The starting design was a 77-residue minibinder that laid its second and third helices against a beta sheet of 2-C-methyl-D-erythritol 2,4-cyclodiphosphate synthase from Actinomycetota. All structures and effects on binding described here were computational predictions, and none was measured.

Target sequence: MRVSWGFDAHRLGGAPPVLLAGVMVDSARGVVATSDGDLVAHAVADAVLGAAGLGDLGTHFPSSDPQWAGADSMDLLRSVVSMCSDIEVSFVDVTVIAQDVRVAPHREAIRESLATALRIDVGQVSVKATTTDGMGALGAGEGIAATAVVTAS

Starting binder sequence: MDIEELAEEMLDRILEEANLADVDDATRRIIREIVRSVVRAVRRSADDEDDIEDAMRRLEDRMVSFFSEMGLASRSD

Co-folded model of the target and the binder:
């Protein structure tokens, strides 16, 4: 039985949109990234690699390798799932940390997108968002982050 | 020890090690919820208490690294 925790964080201010697990959750804001900036796909892929004992996302998809520049992050996640065929993901719990990006209306679409990519039931995927009520550093609207805990057998 | 007690102890260690012991209440609440999620996942997955302790320690180290980086980025903005 394996438990792994993955994460990703980006500054806001890049070109729109904000994508979370391939779902457009904000058309006016963007993240500062060299990829499509999909921090949920990245956090989950990172956690899955860790659960498989295969290291981290950066080792397998280095930003210095031009074949990955501009890659669709959900395609990277699907590749990670294929690489990790020796494990079976049993549960994924994603937390998105954002002040002004509204995640809640998109929660079910994000859950379905992740379940499809991971080849599991939507009931095995939880997606939550949290804000700081405009107080504290994360609530200043300067960044967006995601974490994922993955359990696998 | 129950999930809430484990989560609060883990939270306290993470905040201390990441130099976030004096972080505002809103940020503390965010970190607490993430820690609770991890503790619940460990308890669901582990076969015995030794596996729980080993998993929590390993995951705690990753979380300290992440929250240290997040705290520095927030202050530098």
């Amino acid at each position: 039985m394996r438990v792994s925790w993955g994460f990703d964080a980006h500054r806001l201010g890049g070109a729109p949109p904000v994508l979370l697990a391939g779902v457009m959750v904000d058309s006016a804001r963007g993240v500062v990234a060299t990829s499509d900036g999909d921090l949920v796909a990245h956090a989950v892929a990172d956690a899955v690699l860790g659960a498989a004992g295969l290291g981290d996302l950066g080792t397998h998809f280095p930003s210095s390798d031009p074949q990955w520049a501009g890659a669709d992050s959900m395609d990277l996640l699907r590749s990670v799932v294929s690489m990790c065929s020796d494990i079976e993901v049993s549960f994924v719990d994603v937390t998105v940390i954002a002040q002004d990006v509204r995640v809640a209306p998109h929660r079910e679409a994000i859950r379905e997108s992740l379940a499809t990519a991971l080849r599991i039931d939507v009931g095995q995927v939880s997606v939550k968002a949290t804000t700081t009520d405009g107080m504290g550093a994360l609530g200043a609207g300067e960044g967006i982050a995601a974490t994922a805990v993955v359990t696998a057998s | 020890m129950d999930i809430e007690e484990l989560a609060e102890e883990m939270l306290d260690r993470i905040l201390e090690e990441a130099n976030l012991a004096d972080v505002d209440d809103a940020t503390r609440r965010i970190i607490r919820e993430i820690v609770r999620s991890v503790v619940r996942a460990v308890r669901r997955s582990a076969d015995d208490e030794d596996d729980i302790e080993d998993a929590m320690r390993r995951l705690e180290d990753r979380m300290v690294s992440f929250f240290s980086e997040m705290g520095l980025a927030s202050r530098s903005d």

From helix 2, binder I30 met target T130 and T132, I34 met target W5, T95 and I97, and V42 met target V3. From helix 3, binder L59, M63 and F66 gathered around target W5. Each mutant was built on the running best and compared with it, and every change was in the binder.

The first mutant changed V to F at position 38, where the helix 2 valine rested on target W5. This was predicted to destabilize the complex severely, and no reliable binding arrangement emerged. A phenyl ring probably needed more room than the space beside the tryptophan allowed.

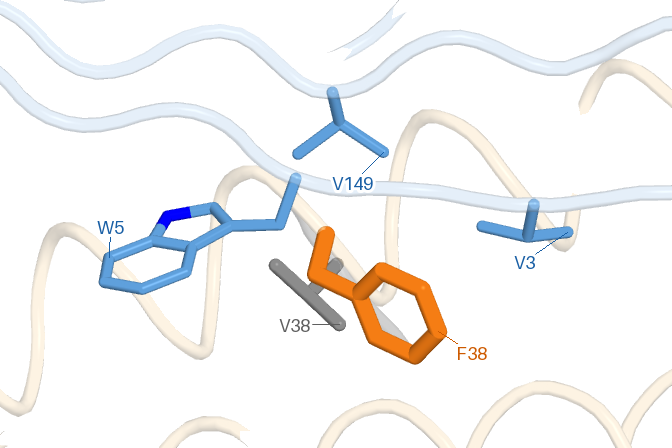
V to F at binder position 38 near target V3, W5 and V149, with the old side chain gray, the new one orange and target residues blue. These views use one predicted model apiece and draw its polar contacts as dashes; a bond that most other predictions lack is treated as absent in the text.

Next came T to I at position 27 and A to Y at position 41, both in helix 2. The threonine had no consistent partner, and the alanine touched target V149. The pair was predicted to destabilize the complex. Binder I27 reached target M135, while Y41 spread over target F91, D93, V149 and T151 and hydrogen-bonded to D93. Neighboring binder residues lost contacts, however, so the added bulk may have displaced existing packing.

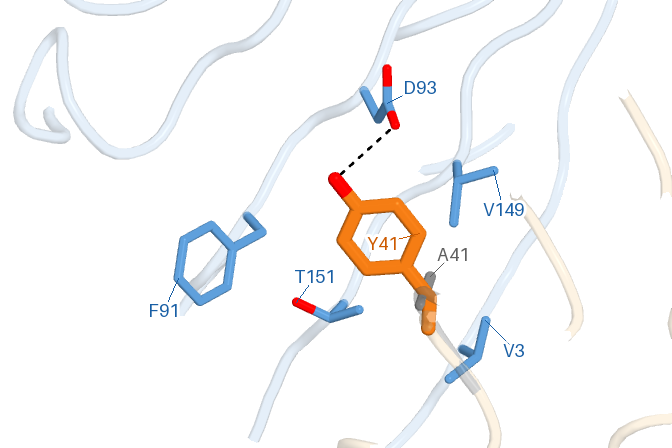
A to Y at position 41, with target F91, D93, V149 and T151.

Another helix 2 mutant combined E to I at position 33 with R to E at position 44. The glutamate had made no lasting contact, and the arginine lay against target F91. The prediction was a more stable complex, and this became the running best. The binder shifted, with I33 meeting target I97, T130 and T132, and binder R29 engaging target T132 and D133. Since E44 sat near the like charge of target D93, the new nonpolar packing at 33 seemed the likelier benefit, though neither change was tested alone.

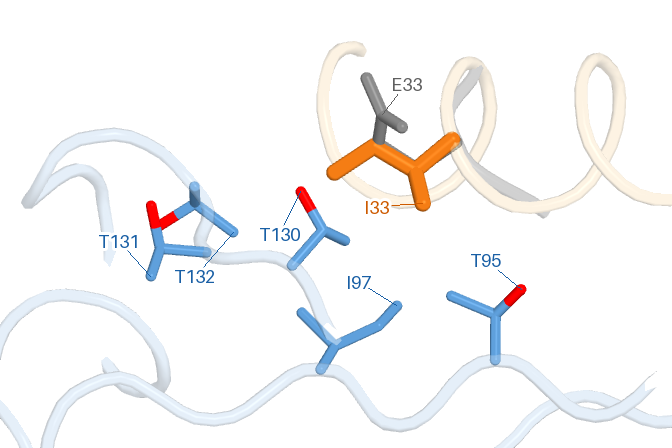
E to I at position 33 near target I97, T130 and T132, with the old binder overlaid on the new pose.

On that background, S to W at position 37 was paired with S to L at position 45. In helix 2, S37 had only grazed target D93, T95, T147 and V149, while S45 touched target T151. A large destabilization of the complex was predicted. Binder W37 met target T95 and K128, and L45 added target F91, but binder R29 and I33 lost contacts. One or both larger side chains may have wedged the helix out of place.

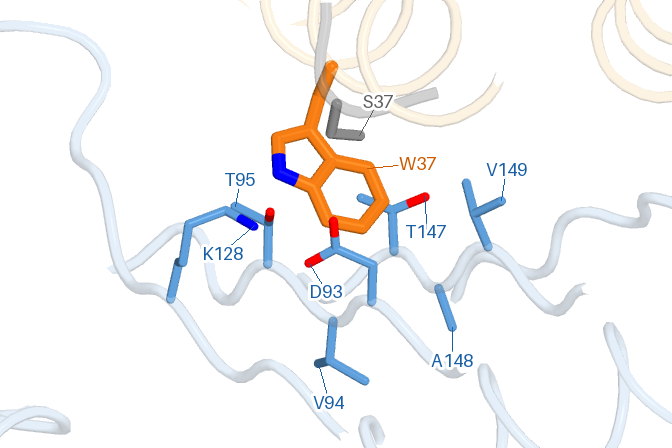
S to W at position 37, with target D93, T95, K128, T147 and V149.

In helix 3, M to D at position 63 replaced a side chain that leaned on target W5. The change was predicted to destabilize the complex. The aspartate found no steady partner, probably because a short, charged group was a poor substitute for methionine against an aromatic ring.

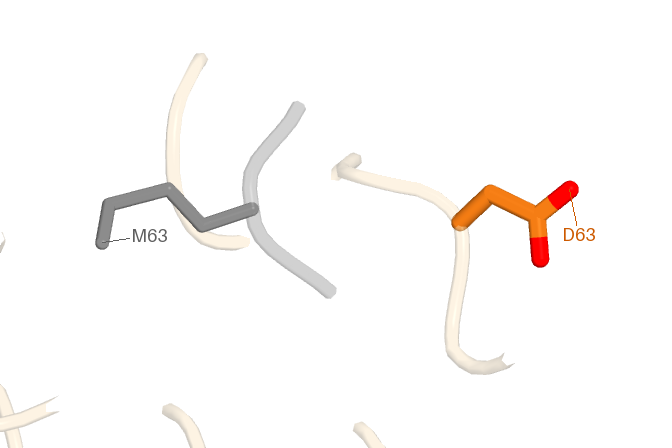
M to D at position 63, with the old binder overlaid on the new pose and no target residue near enough to draw.

The following mutant carried R to V at position 29 and F to W at position 66. The helix 2 arginine had a salt bridge to target D133 and a hydrogen bond to the backbone of target T132; the helix 3 phenylalanine touched target W5 and F7. Together the changes were predicted to make the complex less stable. Binder V29 touched target T132 and M135 without either polar link, and W66 kept only target W5. Either loss could have been responsible.

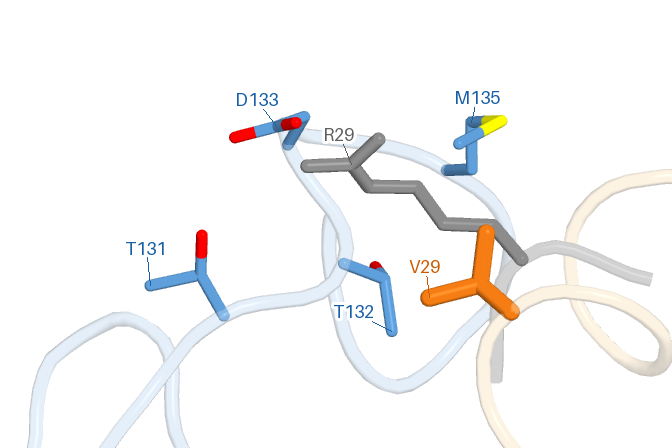
R to V at position 29, beside target T132, D133 and M135.

Then S to N at position 45 accompanied R to Q at position 62. The serine had touched target T151, and the helix 3 arginine had hydrogen-bonded to target S4. Predicted stability stayed about the same, so the running best stood. Binder N45 moved to target F91, and Q62 only brushed target S4 and W5, suggesting that the arginine's hydrogen bond was dispensable.

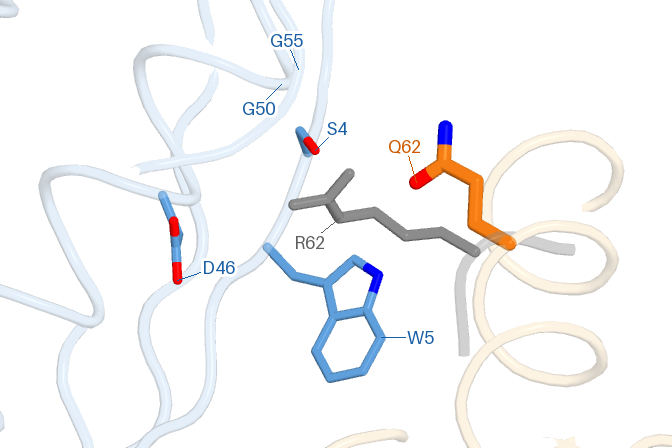
R to Q at position 62, with target S4, W5 and D46.

A single change, L to F at position 59, replaced a helix 3 residue lying along target V3, S4 and W5. It was predicted to destabilize the complex. Of those partners the phenylalanine retained only W5, perhaps because its rigid ring could not follow the strand as leucine had.

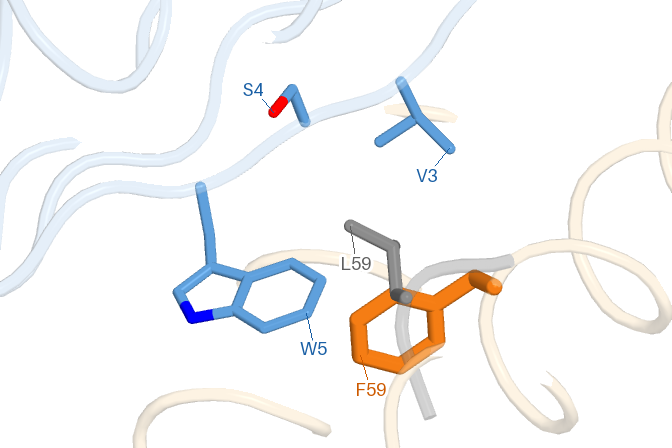
L to F at position 59, against target V3, S4 and W5.

The same leucine was changed again, L to Q at position 59, alongside R to K at position 62, whose arginine bonded to target S4. This time the predicted stability of the complex hardly moved, and neither change was kept. Binder Q59 hydrogen-bonded to target W5 and the backbone of target V3, while K62 had no regular contact. Polar bonds apparently could replace packing at 59 when the side chain was flexible and near leucine's size.

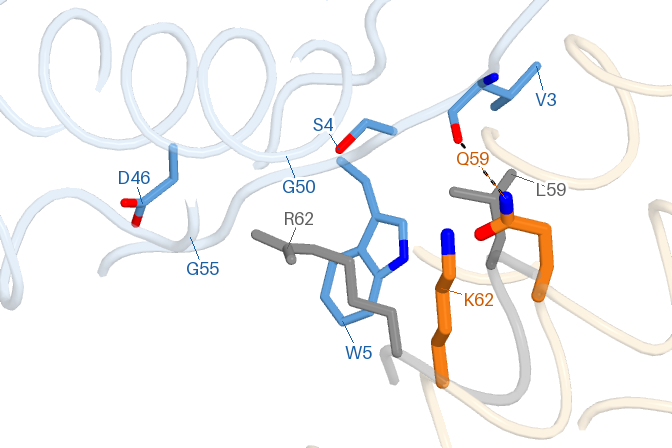
L to Q at position 59 and R to K at position 62, near target V3, S4 and W5.

R to K at position 29 altered the residue that bonded to target D133 and the backbone of target T132. The complex was predicted to be about as stable as before, and arginine stayed. Lysine lost the backbone bond but preserved the salt bridge and touched target T132 and M135, so a long, positive side chain seemed sufficient.

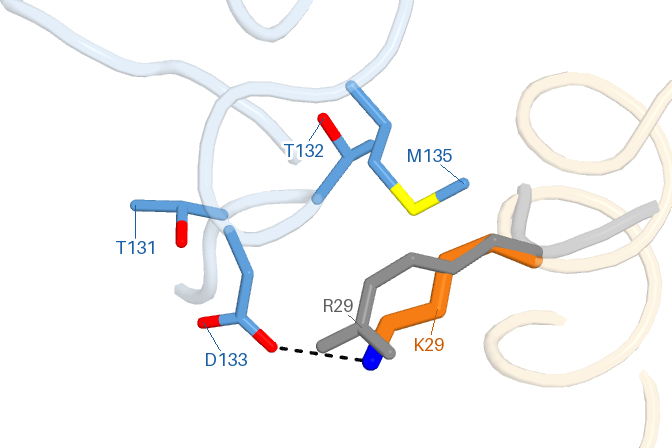
R to K at position 29, with target T132, D133 and M135.

In helix 2, A to L at position 26 came with I to W at position 33. The alanine had touched target M135, and the isoleucine target I97, T130 and T132. These changes were predicted to destabilize the complex greatly. Binder W33 kept the same partners and L26 added target T132, G136 and L138, but binder I30 lost target L138 and binder V38 lost target W5. Extra bulk at either position may have disturbed the seating of the helix.

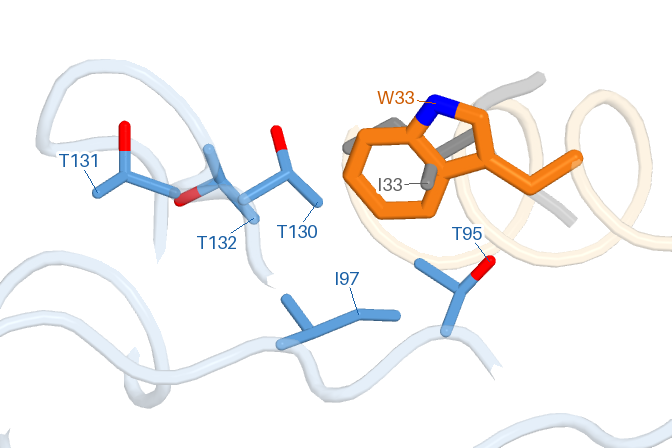
I to W at position 33, facing target I97, T130 and T132.

A to G at position 26 removed the methyl group that met target M135. No appreciable effect on stability was predicted, and the change was dropped. Glycine merely skimmed target M135 and G136, implying that the methyl contributed little.

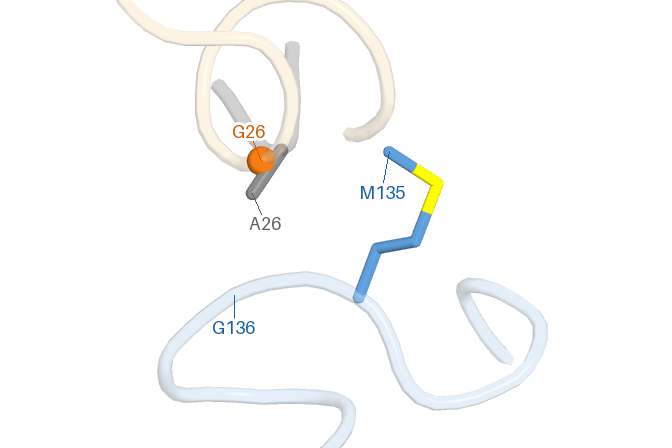
A to G at position 26, beside target M135 and G136.

In helix 3, A to E at position 55 replaced another alanine, this one touching target V3. The change was predicted to stabilize the complex and joined the running best. The glutamate lay against target M1 and hydrogen-bonded to the backbone of target V3. The binder shifted too, bringing its I30 to target F7 and its I33 to target T95. Both the backbone bond and the new seating plausibly helped.

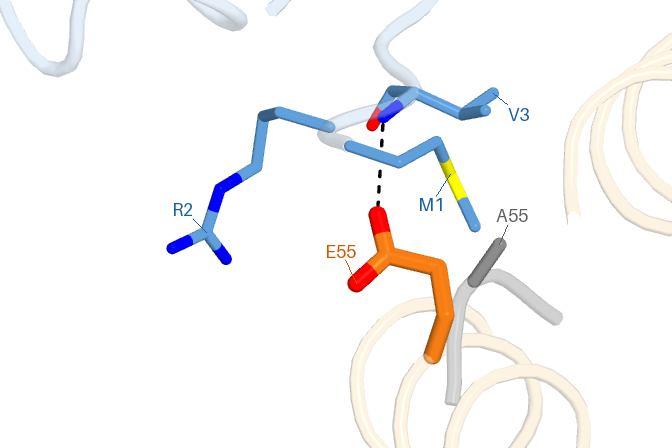
A to E at position 55, with target M1, R2 and V3.

S to N at position 37 was then combined with M to L at position 56. The serine sat loosely near target D93, T95, K128 and V149, and the helix 3 methionine had no persistent target contact. Stabilization of the complex was predicted, and both changes were carried forward. Binder N37 hydrogen-bonded to target T95, and binder E55 gained contact with target R2. The modestly longer polar side chain at 37 offered the simplest explanation, although L56, still without a partner, could have acted indirectly.

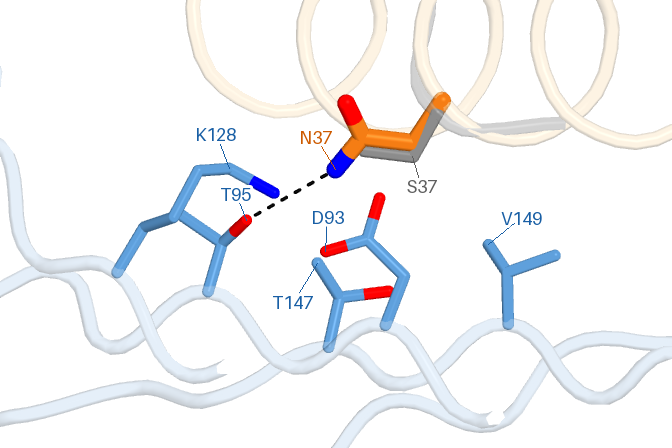
S to N at position 37, among target D93, T95, K128 and V149.

R to H at position 29 was tried with I to S at position 30. The arginine now bonded to target D133 and the backbone of target T131, while its helix 2 neighbor nestled among target F7, I97, T132 and L138. The complex was predicted to be strongly destabilized, and the binder could not be placed with confidence. Histidine is shorter and mostly uncharged, and serine cannot fill a nonpolar patch, so two anchors may have gone at once.

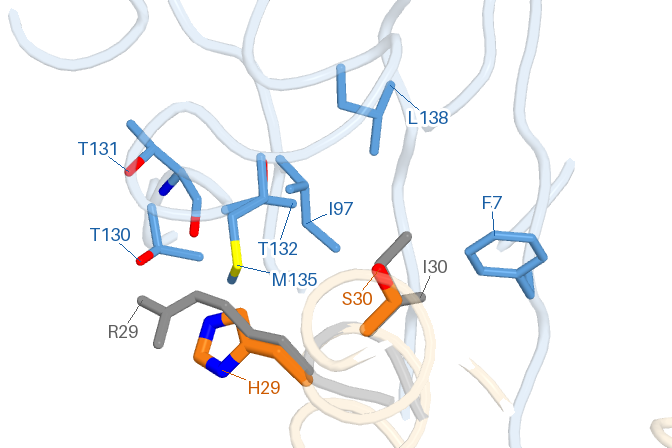
R to H at position 29 and I to S at position 30, overlaid on the earlier pose near target F7, I97, T132, D133's neighbor M135 and L138.

R to K at position 29 also appeared with I to V at position 52. The arginine held target T131, T132, D133 and M135, whereas the helix 3 isoleucine had no stable partner. Predicted stability was essentially unchanged, and the running best remained. Lysine reproduced the arginine's contacts, and V52 likewise found no partner, which probably explained the tie.

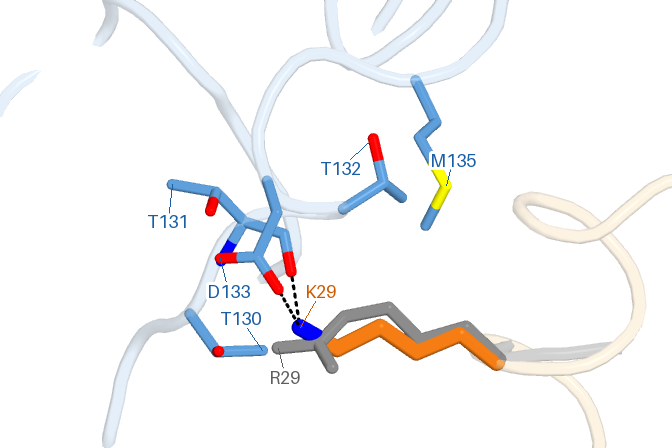
R to K at position 29, next to target T131, T132, D133 and M135.

The best design overall therefore carried I33, N37, E44, E55 and L56. It was predicted to form a far more stable complex than the starting design, with a confidently modelled interface.

Final binder sequence: MDIEELAEEMLDRILEEANLADVDDATRRIIRIIVRNVVRAVRESADDEDDIEDELRRLEDRMVSFFSEMGLASRSD

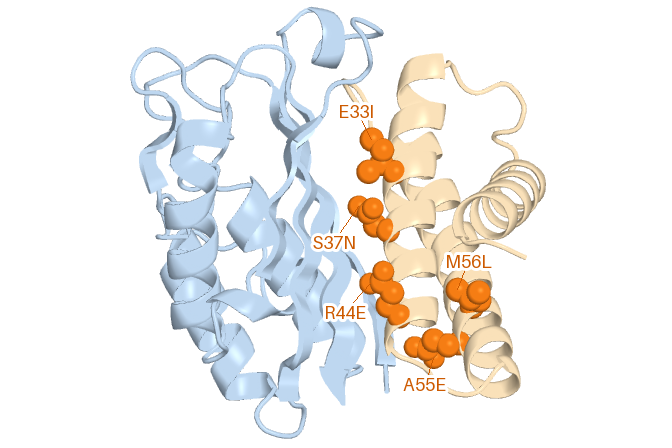
The whole final complex, with the target pale blue, the binder pale orange and side chains differing from the start as orange spheres.

For this target, the predictions favored a nonpolar center with well-placed polar links. Binder I30, I33 and I34 covered the surface around target F7, T95 and I97; V38, A41 and V42 lay over target V149 and V3; and L59, M63 and F66 surrounded target W5. The favored polar groups were arginine or lysine at 29 for target D133, asparagine at 37 for target T95, and glutamate at 55 for the backbone of target V3. Position 62 tolerated other polar residues, and 59 accepted glutamine in a paired change. The predictions argued against phenylalanine at 38 or 59 and aspartate at 63. Less certainly, since these came in pairs, they also disfavored large aromatics at 33, 37, 41 or 66, and giving up the positive charge at 29 or the nonpolar side chain at 30.